A phenylalanine on one strand of the target, a BrnT family toxin from Pseudomonadota, lies at the heart of this binding site, with other aromatic side chains and several loops around it. A 94-residue minibinder meets this surface with its first and fourth helices. All structures here are computed, and every gain or loss of binding comes from prediction, with nothing measured.

Target sequence: MEIDYDPAKNAKNLRERGLSFDSVVDFDFSTAMFVIDTRREYGEVRWRALGQLHGRLHALVFTQTPVGVRVISFRKANRREVQRYEQATQP

Starting binder: DKEEEIEKAYKKFKRYIKRAFKNIFGKDVDDKKVNKAMKKLKKAEDPEEAKEVVRELLEEHGIPADNEELGPQYRLFELLFVFEWKKYKKVLKQ

Predicted structure:
């Protein structure tokens, strides 16, 4: 899987959040929750995923490429998102 | 040792298929159909063969390739599936 992104956005995310978009390679897509992001007209399908990275839930926004994903946004999940994920994965 | 690694990779890939199918399509995958798919995937040599196995598995669950409403979900599942299949094949080819 190839990870693509805008280098300027990655640099900003790394500076402001200490989180490189390159780390999406370790994001656990297998247990992630997915929804299509319909908040704006993007001209392309954008996915919103809640999934684990190194034992901490993260929120990933991405588009699909032929060979991987293009990262739009990547950050730690907030409390409301954690609660949503836990409710959806409750036995 | 090598046989153990292969068995771990098989179980990991099979678990992935079941979890990803439920997470993306919201329903359980048929275990017998997954087992049939796994036999074909062991023999598959390139991504196009793996994609054909995906098409067959999804069609057997009422998700044909031309479903407009599920197009994005189909493409996402296919992408992630091929990515995980490549990891599985890499272990087999060591």
């Amino acid at each position: 899987m190839e990870i693509d992104y805008d280098p300027a956005k990655n640099a900003k995310n790394l500076r402001e959040r200490g989180l490189s978009f390159d780390s999406v390679v370790d994001f656990d897509f297998s247990t992630a929750m997915f929804v299509i992001d319909t908040r704006r007209e993007y001209g392309e399908v954008r996915w919103r995923a809640l999934g684990q990275l190194h034992g901490r839930l993260h929120a990933l926004v991405f588009t699909q490429t032929p060979v991987g994903v293009r990262v739009i946004s990547f950050r730690k999940a907030n409390r409301r998102e954690v609660q949503r994920y836990e409710q959806a994965t409750q036995p | 040792d090598k046989e153990e690694e292969i068995e771990k990779a098989y179980k990991k890939f099979k678990r992935y298929i079941k979890r990803a199918f439920k997470n993306i399509f919201g329903k359980d995958v048929d275990d017998k159909k997954v087992n049939k798919a796994m036999k074909k995937l062991k023999k598959a040599e390139d991504p196009e063969e793996a994609k054909e196995v995906v098409r067959e598995l999804l069609e057997e669950h009422g998700i044909p390739a031309d479903n407009e409403e599920l197009g994005p979900q189909y493409r996402l599942f296919e992408l992630l599936f091929v990515f995980e299949w490549k990891k599985y094949k890499k272990v087999l080819k060591q």

That phenylalanine is target F34, touched by binder I24 from helix 1 and by L76 and L80 from helix 4. Every swap is made in the binder, and each variant is built on and compared with the reference, the best design so far.

The first variant is A20F, in helix 1, where the alanine only grazes target S30. The swap leaves a design predicted to bind more strongly. The new ring rests against target F29 and S30, and binder R19 also reaches S30. The larger side chain probably fills space that a methyl group leaves empty. A20F enters the reference.

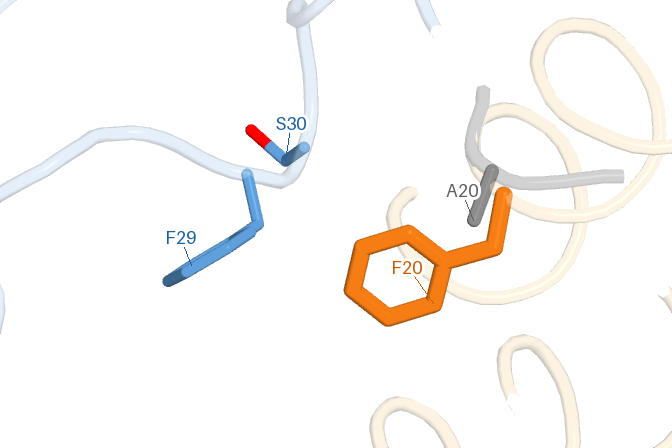
A20F beside target F29 and S30, with the old side chain gray, the new one orange and target residues blue. The close-ups each come from a single predicted structure, whose polar contacts are dashed; the description keeps to bonds found in a majority of the models.

One turn along, N23E replaces an asparagine that hydrogen-bonds to the backbone of target S30 and A32. Given this swap, the model expects diminished binding. The glutamate lies against target M33 and F34 and bonds to the F34 backbone, while binder R19 finds backbone partners of its own. However, binder F20 loses target F29, I24 loses F34, and L76 loses its hydrogen bond to Q64. These losses may outweigh the gains.

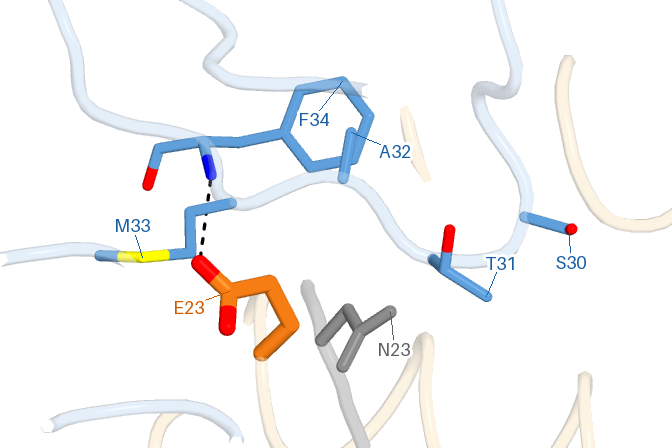
N23E along target residues S30 to F34.

In helix 4, F83L exchanges a ring that leans on target M1. Relative to the reference, it weakens the predicted association. Leucine still reaches M1, though helix 1 gives up contacts with target S30 and F34. The broader ring may make a better cover for the flexible methionine.

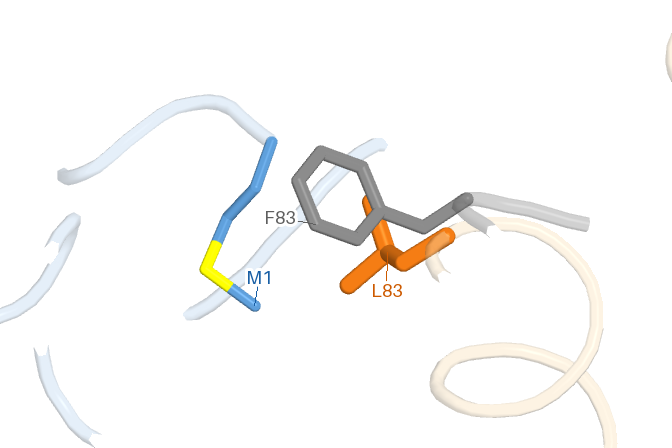
F83L next to target M1.

L80W alters a leucine nestled against target F29 and F34. The direction for predicted binding is sharply downward. The model cannot place this binder reliably, so there are no new contacts to read. Tryptophan is plausibly too bulky for the space beside the two rings.

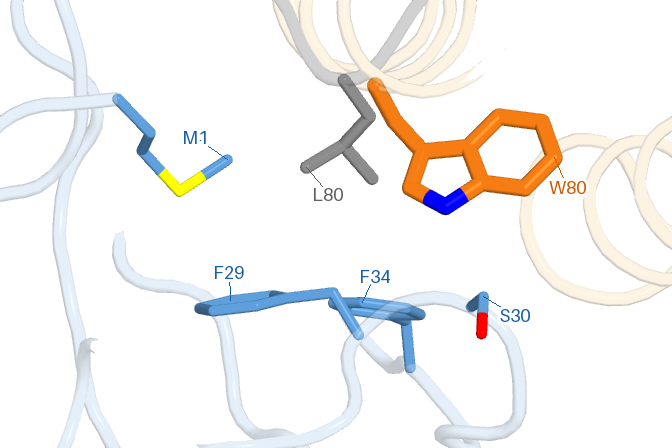
L80W among target M1, F29, S30 and F34.

N23P/F83L changes both the asparagine bonded to the target's S30 and A32 backbone and the ring on target M1. Following these swaps, the target is expected to be bound far less well. No dependable arrangement emerges. F83L costs less alone, so the proline probably adds to the damage: it cannot donate a hydrogen bond and tends to distort a helix.

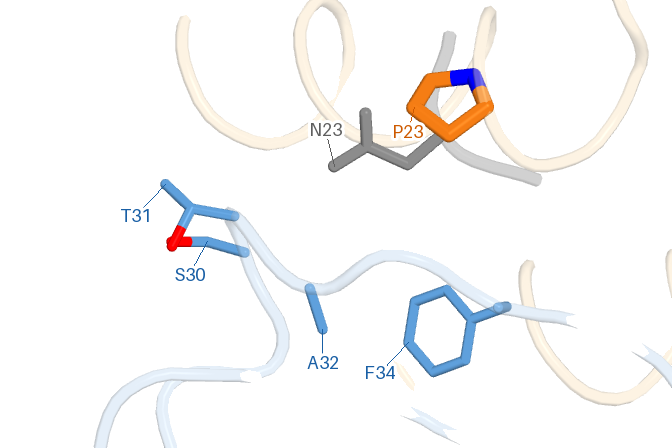
N23P near target S30, T31, A32 and F34, with the variant laid onto the earlier design's pose.

L76F concerns a helix 4 leucine that sits among target F34, W47 and F62 and makes a backbone hydrogen bond with Q64. It leaves a much weaker binder in the prediction. Phenylalanine keeps all these partners and also presses on Q64, while binder I24 loses target F34. The contacts alone hardly explain so large a drop, though a rigid ring may fit poorly in this aromatic pocket.

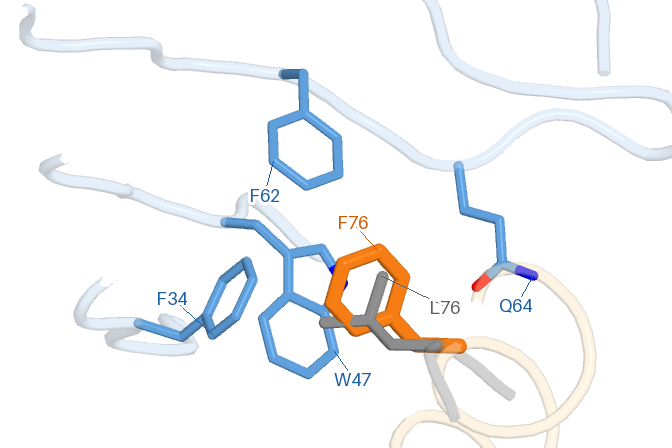
L76F amid target F34, W47, F62 and Q64.

Nearby, L79Y replaces a leucine lying against target Q64 and G68. Given the tyrosine, the model expects greatly diminished binding. The new residue touches target V67 and G68 and bonds to the V67 backbone, but it leaves Q64, and helix 1 loses contacts with target F29 and F34. Accommodating the ring may shift the binder, at a cost that the new hydrogen bond does not repay.

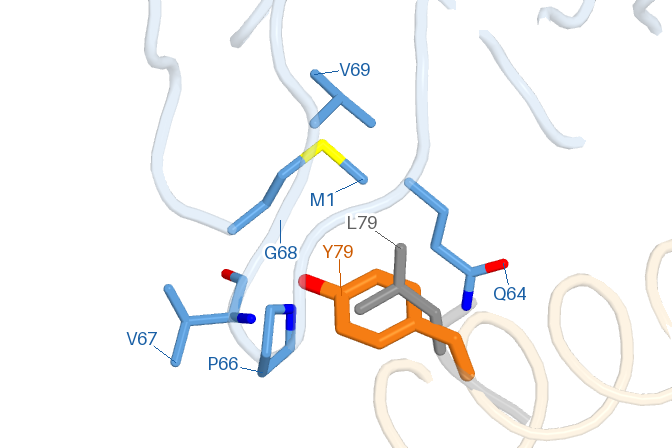
L79Y by target Q64, V67 and G68.

P72E/L76R changes the proline resting on target I36 and V45, along with the leucine among target F34, W47 and F62. Relative to the reference, the pair severely weakens the computed association. The binder's position becomes uncertain. Both swaps put a charge against nonpolar surface, where shedding water is likely to be costly, but their shares cannot be separated.

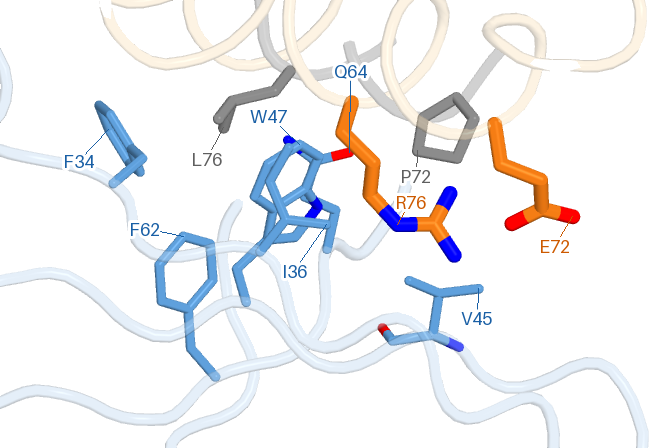
P72E/L76R facing target I36, V45, F34, W47 and F62.

Back in helix 1, R19N/N23Q replaces the arginine lying on target S30 and T31 and the asparagine bonded to the S30 and A32 backbone. Predicted binding moves downward. N19 bonds to the target's S30 backbone, while Q23 only skims the surface around A32 to F34. Binder Y16 gains target F29, and F20 trades S30 for F34. Losing the asparagine's bonds may matter in this setting, although either swap could be responsible.

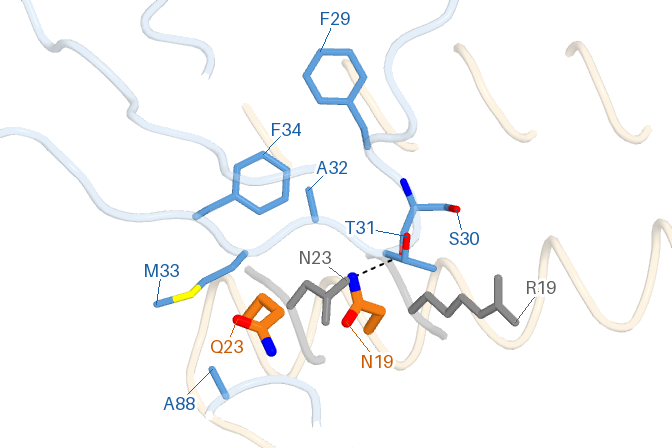
R19N/N23Q along target residues F29 to F34.

Y16F/I24Q removes the hydroxyl from a helix 1 tyrosine touching target S30 and replaces the isoleucine touching target F34. Following these swaps, the target should be bound better, according to the model. F16 stays on S30, while Q24 hydrogen-bonds to the F34 backbone and lies against target W47. Binder F20 moves from target F29 and S30 to F34, K12 forms a salt bridge with target D28, and R19 leaves S30 and bonds to the T31 backbone. An amide suits exposed strand backbone, which is an appealing explanation, though the two swaps are not tested apart. Both join A20F in the reference.

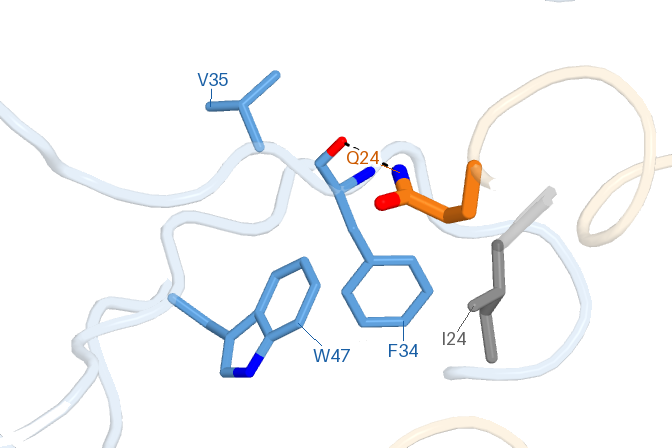
I24Q beside target F34, V35 and W47.

L76V returns to the leucine enclosed by target F34, W47 and F62. It leaves a binder predicted to be far weaker. The model finds no trustworthy placement. Valine is shorter and branches close to the backbone, so it probably underfills the pocket, and it is also less comfortable in a helix.

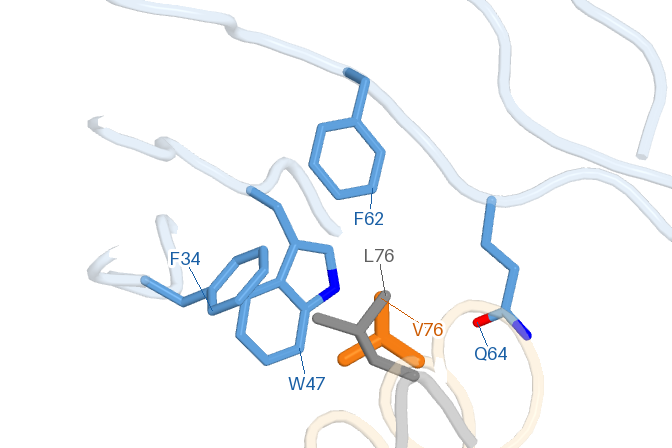
L76V with target F34, W47, F62 and Q64.

L76H puts histidine in place of the same leucine, among the same target rings. Given this swap, the expected binding is greatly diminished. The complex is too uncertain to interpret. A flat, polar ring presumably matches neither the shape nor the oily lining of the pocket.

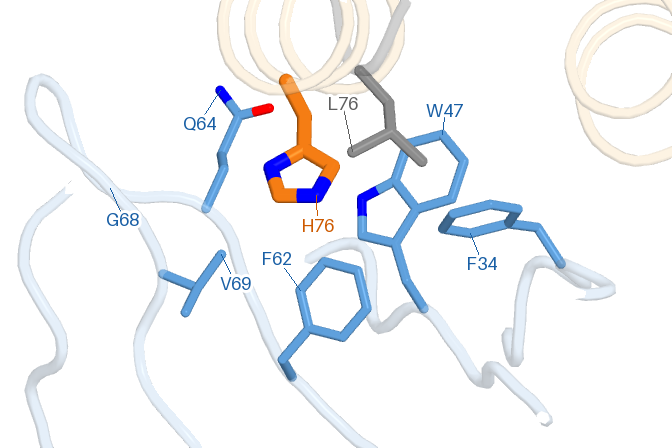
L76H near target F34, W47, F62 and Q64.

L76A trims that leucine, the partner of target F34, W47 and F62, to a methyl group. Relative to the reference, it drastically weakens the modelled association. Again the binder has no reliable position. Alanine favors helices, so an emptied pocket is the likelier cause. Taken together, the swaps here suggest that leucine's size, shape and nonpolar character all count.

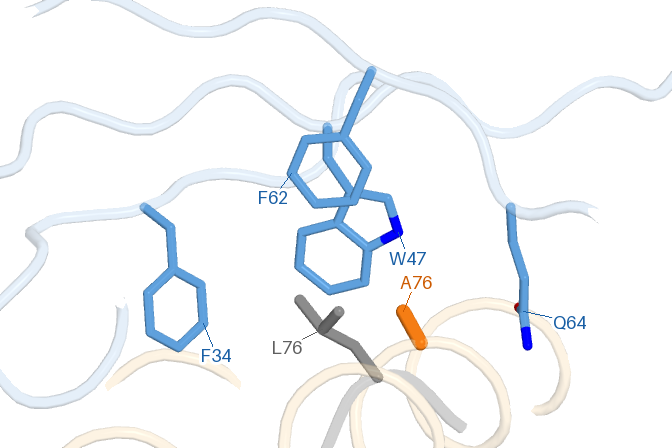
L76A opposite target F34, W47, F62 and Q64.

R19A/L79S shortens two side chains: the arginine that bonds to the target's T31 backbone and touches T31 and T89, and the leucine against target Q64, V67 and G68. The predicted direction is steeply downward. A19 has no lasting partner and S79 only brushes Q64. Despite small gains elsewhere, binder Q24 loses target W47 and L76 loses its bond to Q64. Lost packing is a likely cause, but the cost cannot be assigned to either swap.

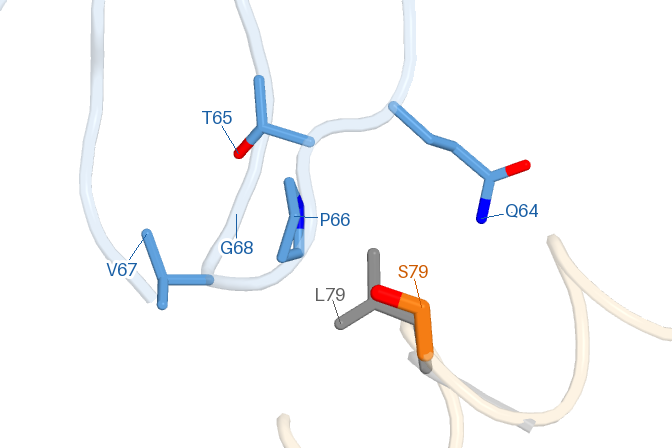
L79S beside target residues Q64 to G68.

Q24A removes the glutamine that bonds to the target's F34 backbone and rests on W47. Following this swap, the target is predicted to be bound much more weakly. Alanine holds on to neither partner, and no other contact changes. This is good evidence that the glutamine is an anchor in the modelled interface.

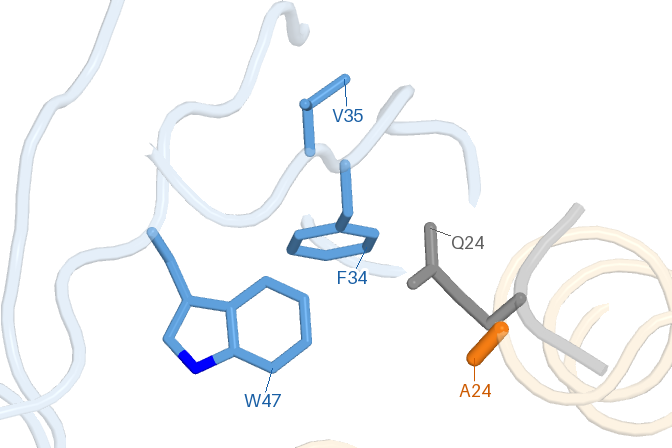
Q24A near target F34, V35 and W47.

N23Q comes next on its own, replacing an asparagine that no longer has a consistent target contact in the reference. It leaves a stronger binder by prediction. Q23 lies against target M33 and bonds to the F34 backbone, although binder R19 loses its bond to target T31 and L79 loses V67. The extra methylene apparently brings the amide within reach of the strand. The same swap was part of a weaker predicted binder earlier, when it came with R19N and displaced an asparagine that still made hydrogen bonds, so context seems to matter. N23Q is carried forward.

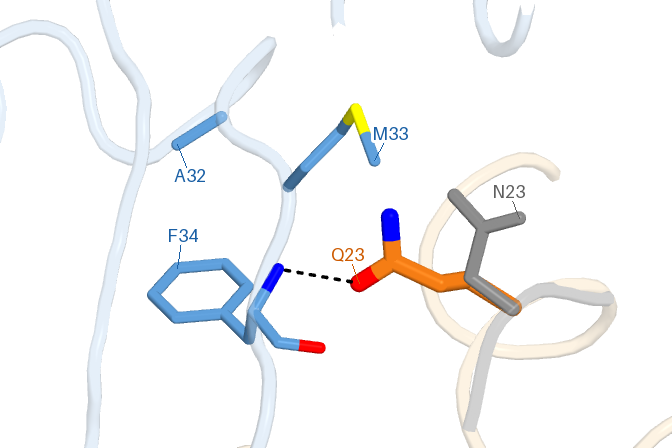
N23Q alongside target A32, M33 and F34.

R19N/L70F changes an arginine that now only grazes target T31 and a loop leucine with no regular target partner. Given this pair, the model expects essentially unaltered binding. N19 lightly touches target S30, F70 stays out of the interface, and binder Q23 adds a bond to the target's A32 backbone. Neither position seems to contribute much at this stage, and the reference stands.

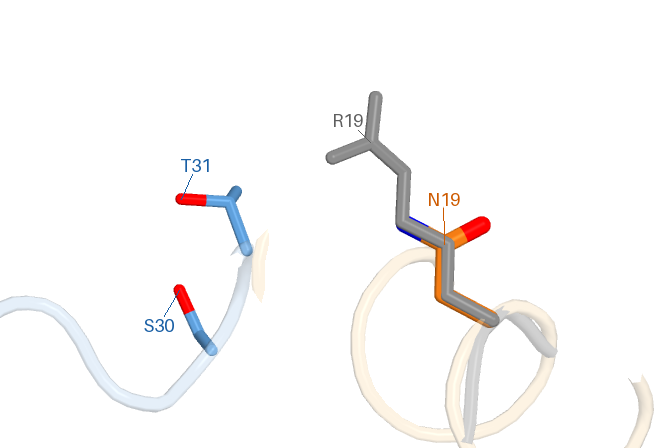
R19N near target S30 and T31.

Q24M replaces the glutamine on target F34 and W47 with a nonpolar side chain of similar length. Relative to the reference, it weakens the predicted association. Methionine touches both rings but loses the backbone hydrogen bond, and small gains by binder R19 and Q23 do not compensate. The drop is milder than with alanine in the earlier reference, suggesting that both packing and the amide contribute.

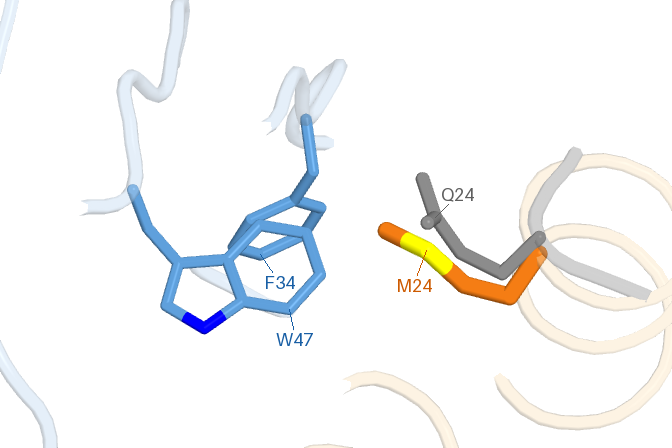
Q24M against target F34 and W47.

Y10L/R15T changes two helix 1 residues that have no persistent contact with the target. Predicted binding moves in neither direction to any clear degree. The new side chains also stay clear of the target, which probably explains the indifference, and neither is kept.

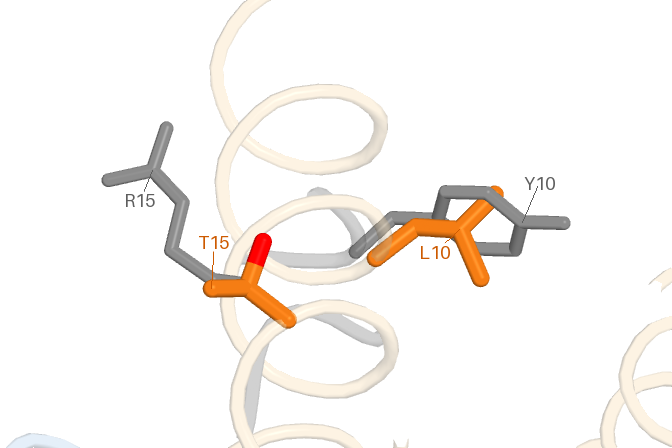
Y10L/R15T, with no target residue close enough to be drawn.

The best design overall carries Y16F/A20F/N23Q/I24Q. It is predicted to bind far better than the starting design, and its interface is modelled with confidence.

Final binder: DKEEEIEKAYKKFKRFIKRFFKQQFGKDVDDKKVNKAMKKLKKAEDPEEAKEVVRELLEEHGIPADNEELGPQYRLFELLFVFEWKKYKKVLKQ

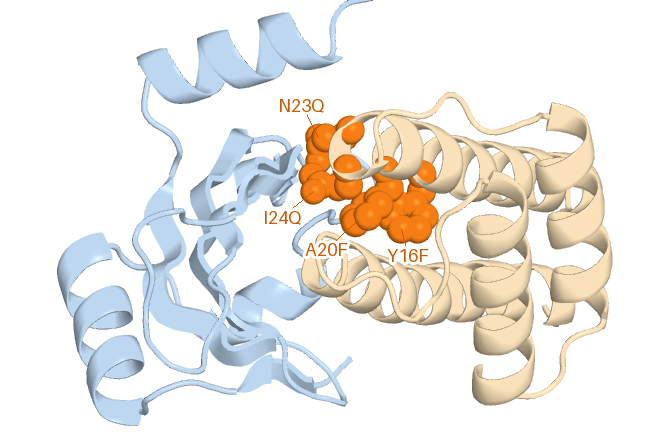
The whole final complex, with the target pale blue, the binder pale orange and side chains that differ from the start as orange spheres.

For this target, the predictions favor a close-fitting nonpolar face on helix 4. Binder position 76 needs leucine among target F34, W47 and F62, as smaller, aromatic and polar replacements all fare badly. Leucine is also preferred at 79, by target Q64 and G68, and at 80, against F29 and F34, with phenylalanine at 83 covering M1. Binder P72 rests on target I36 and V45, though it is never varied alone.

On helix 1, the predictions favor phenylalanine at 20, which ends up against target F34, and glutamines at 23 and 24, which bond to the F34 backbone while touching M33 and W47 respectively. Binder F16 sits on target S30, with its own contribution unresolved, and positions 10, 15, 19 and 70 appear tolerant in the final design. The changes to avoid, by these predictions, are larger rings at 76, 79 or 80, charges facing the nonpolar patch, proline or glutamate at 23, and loss of the amide at 24.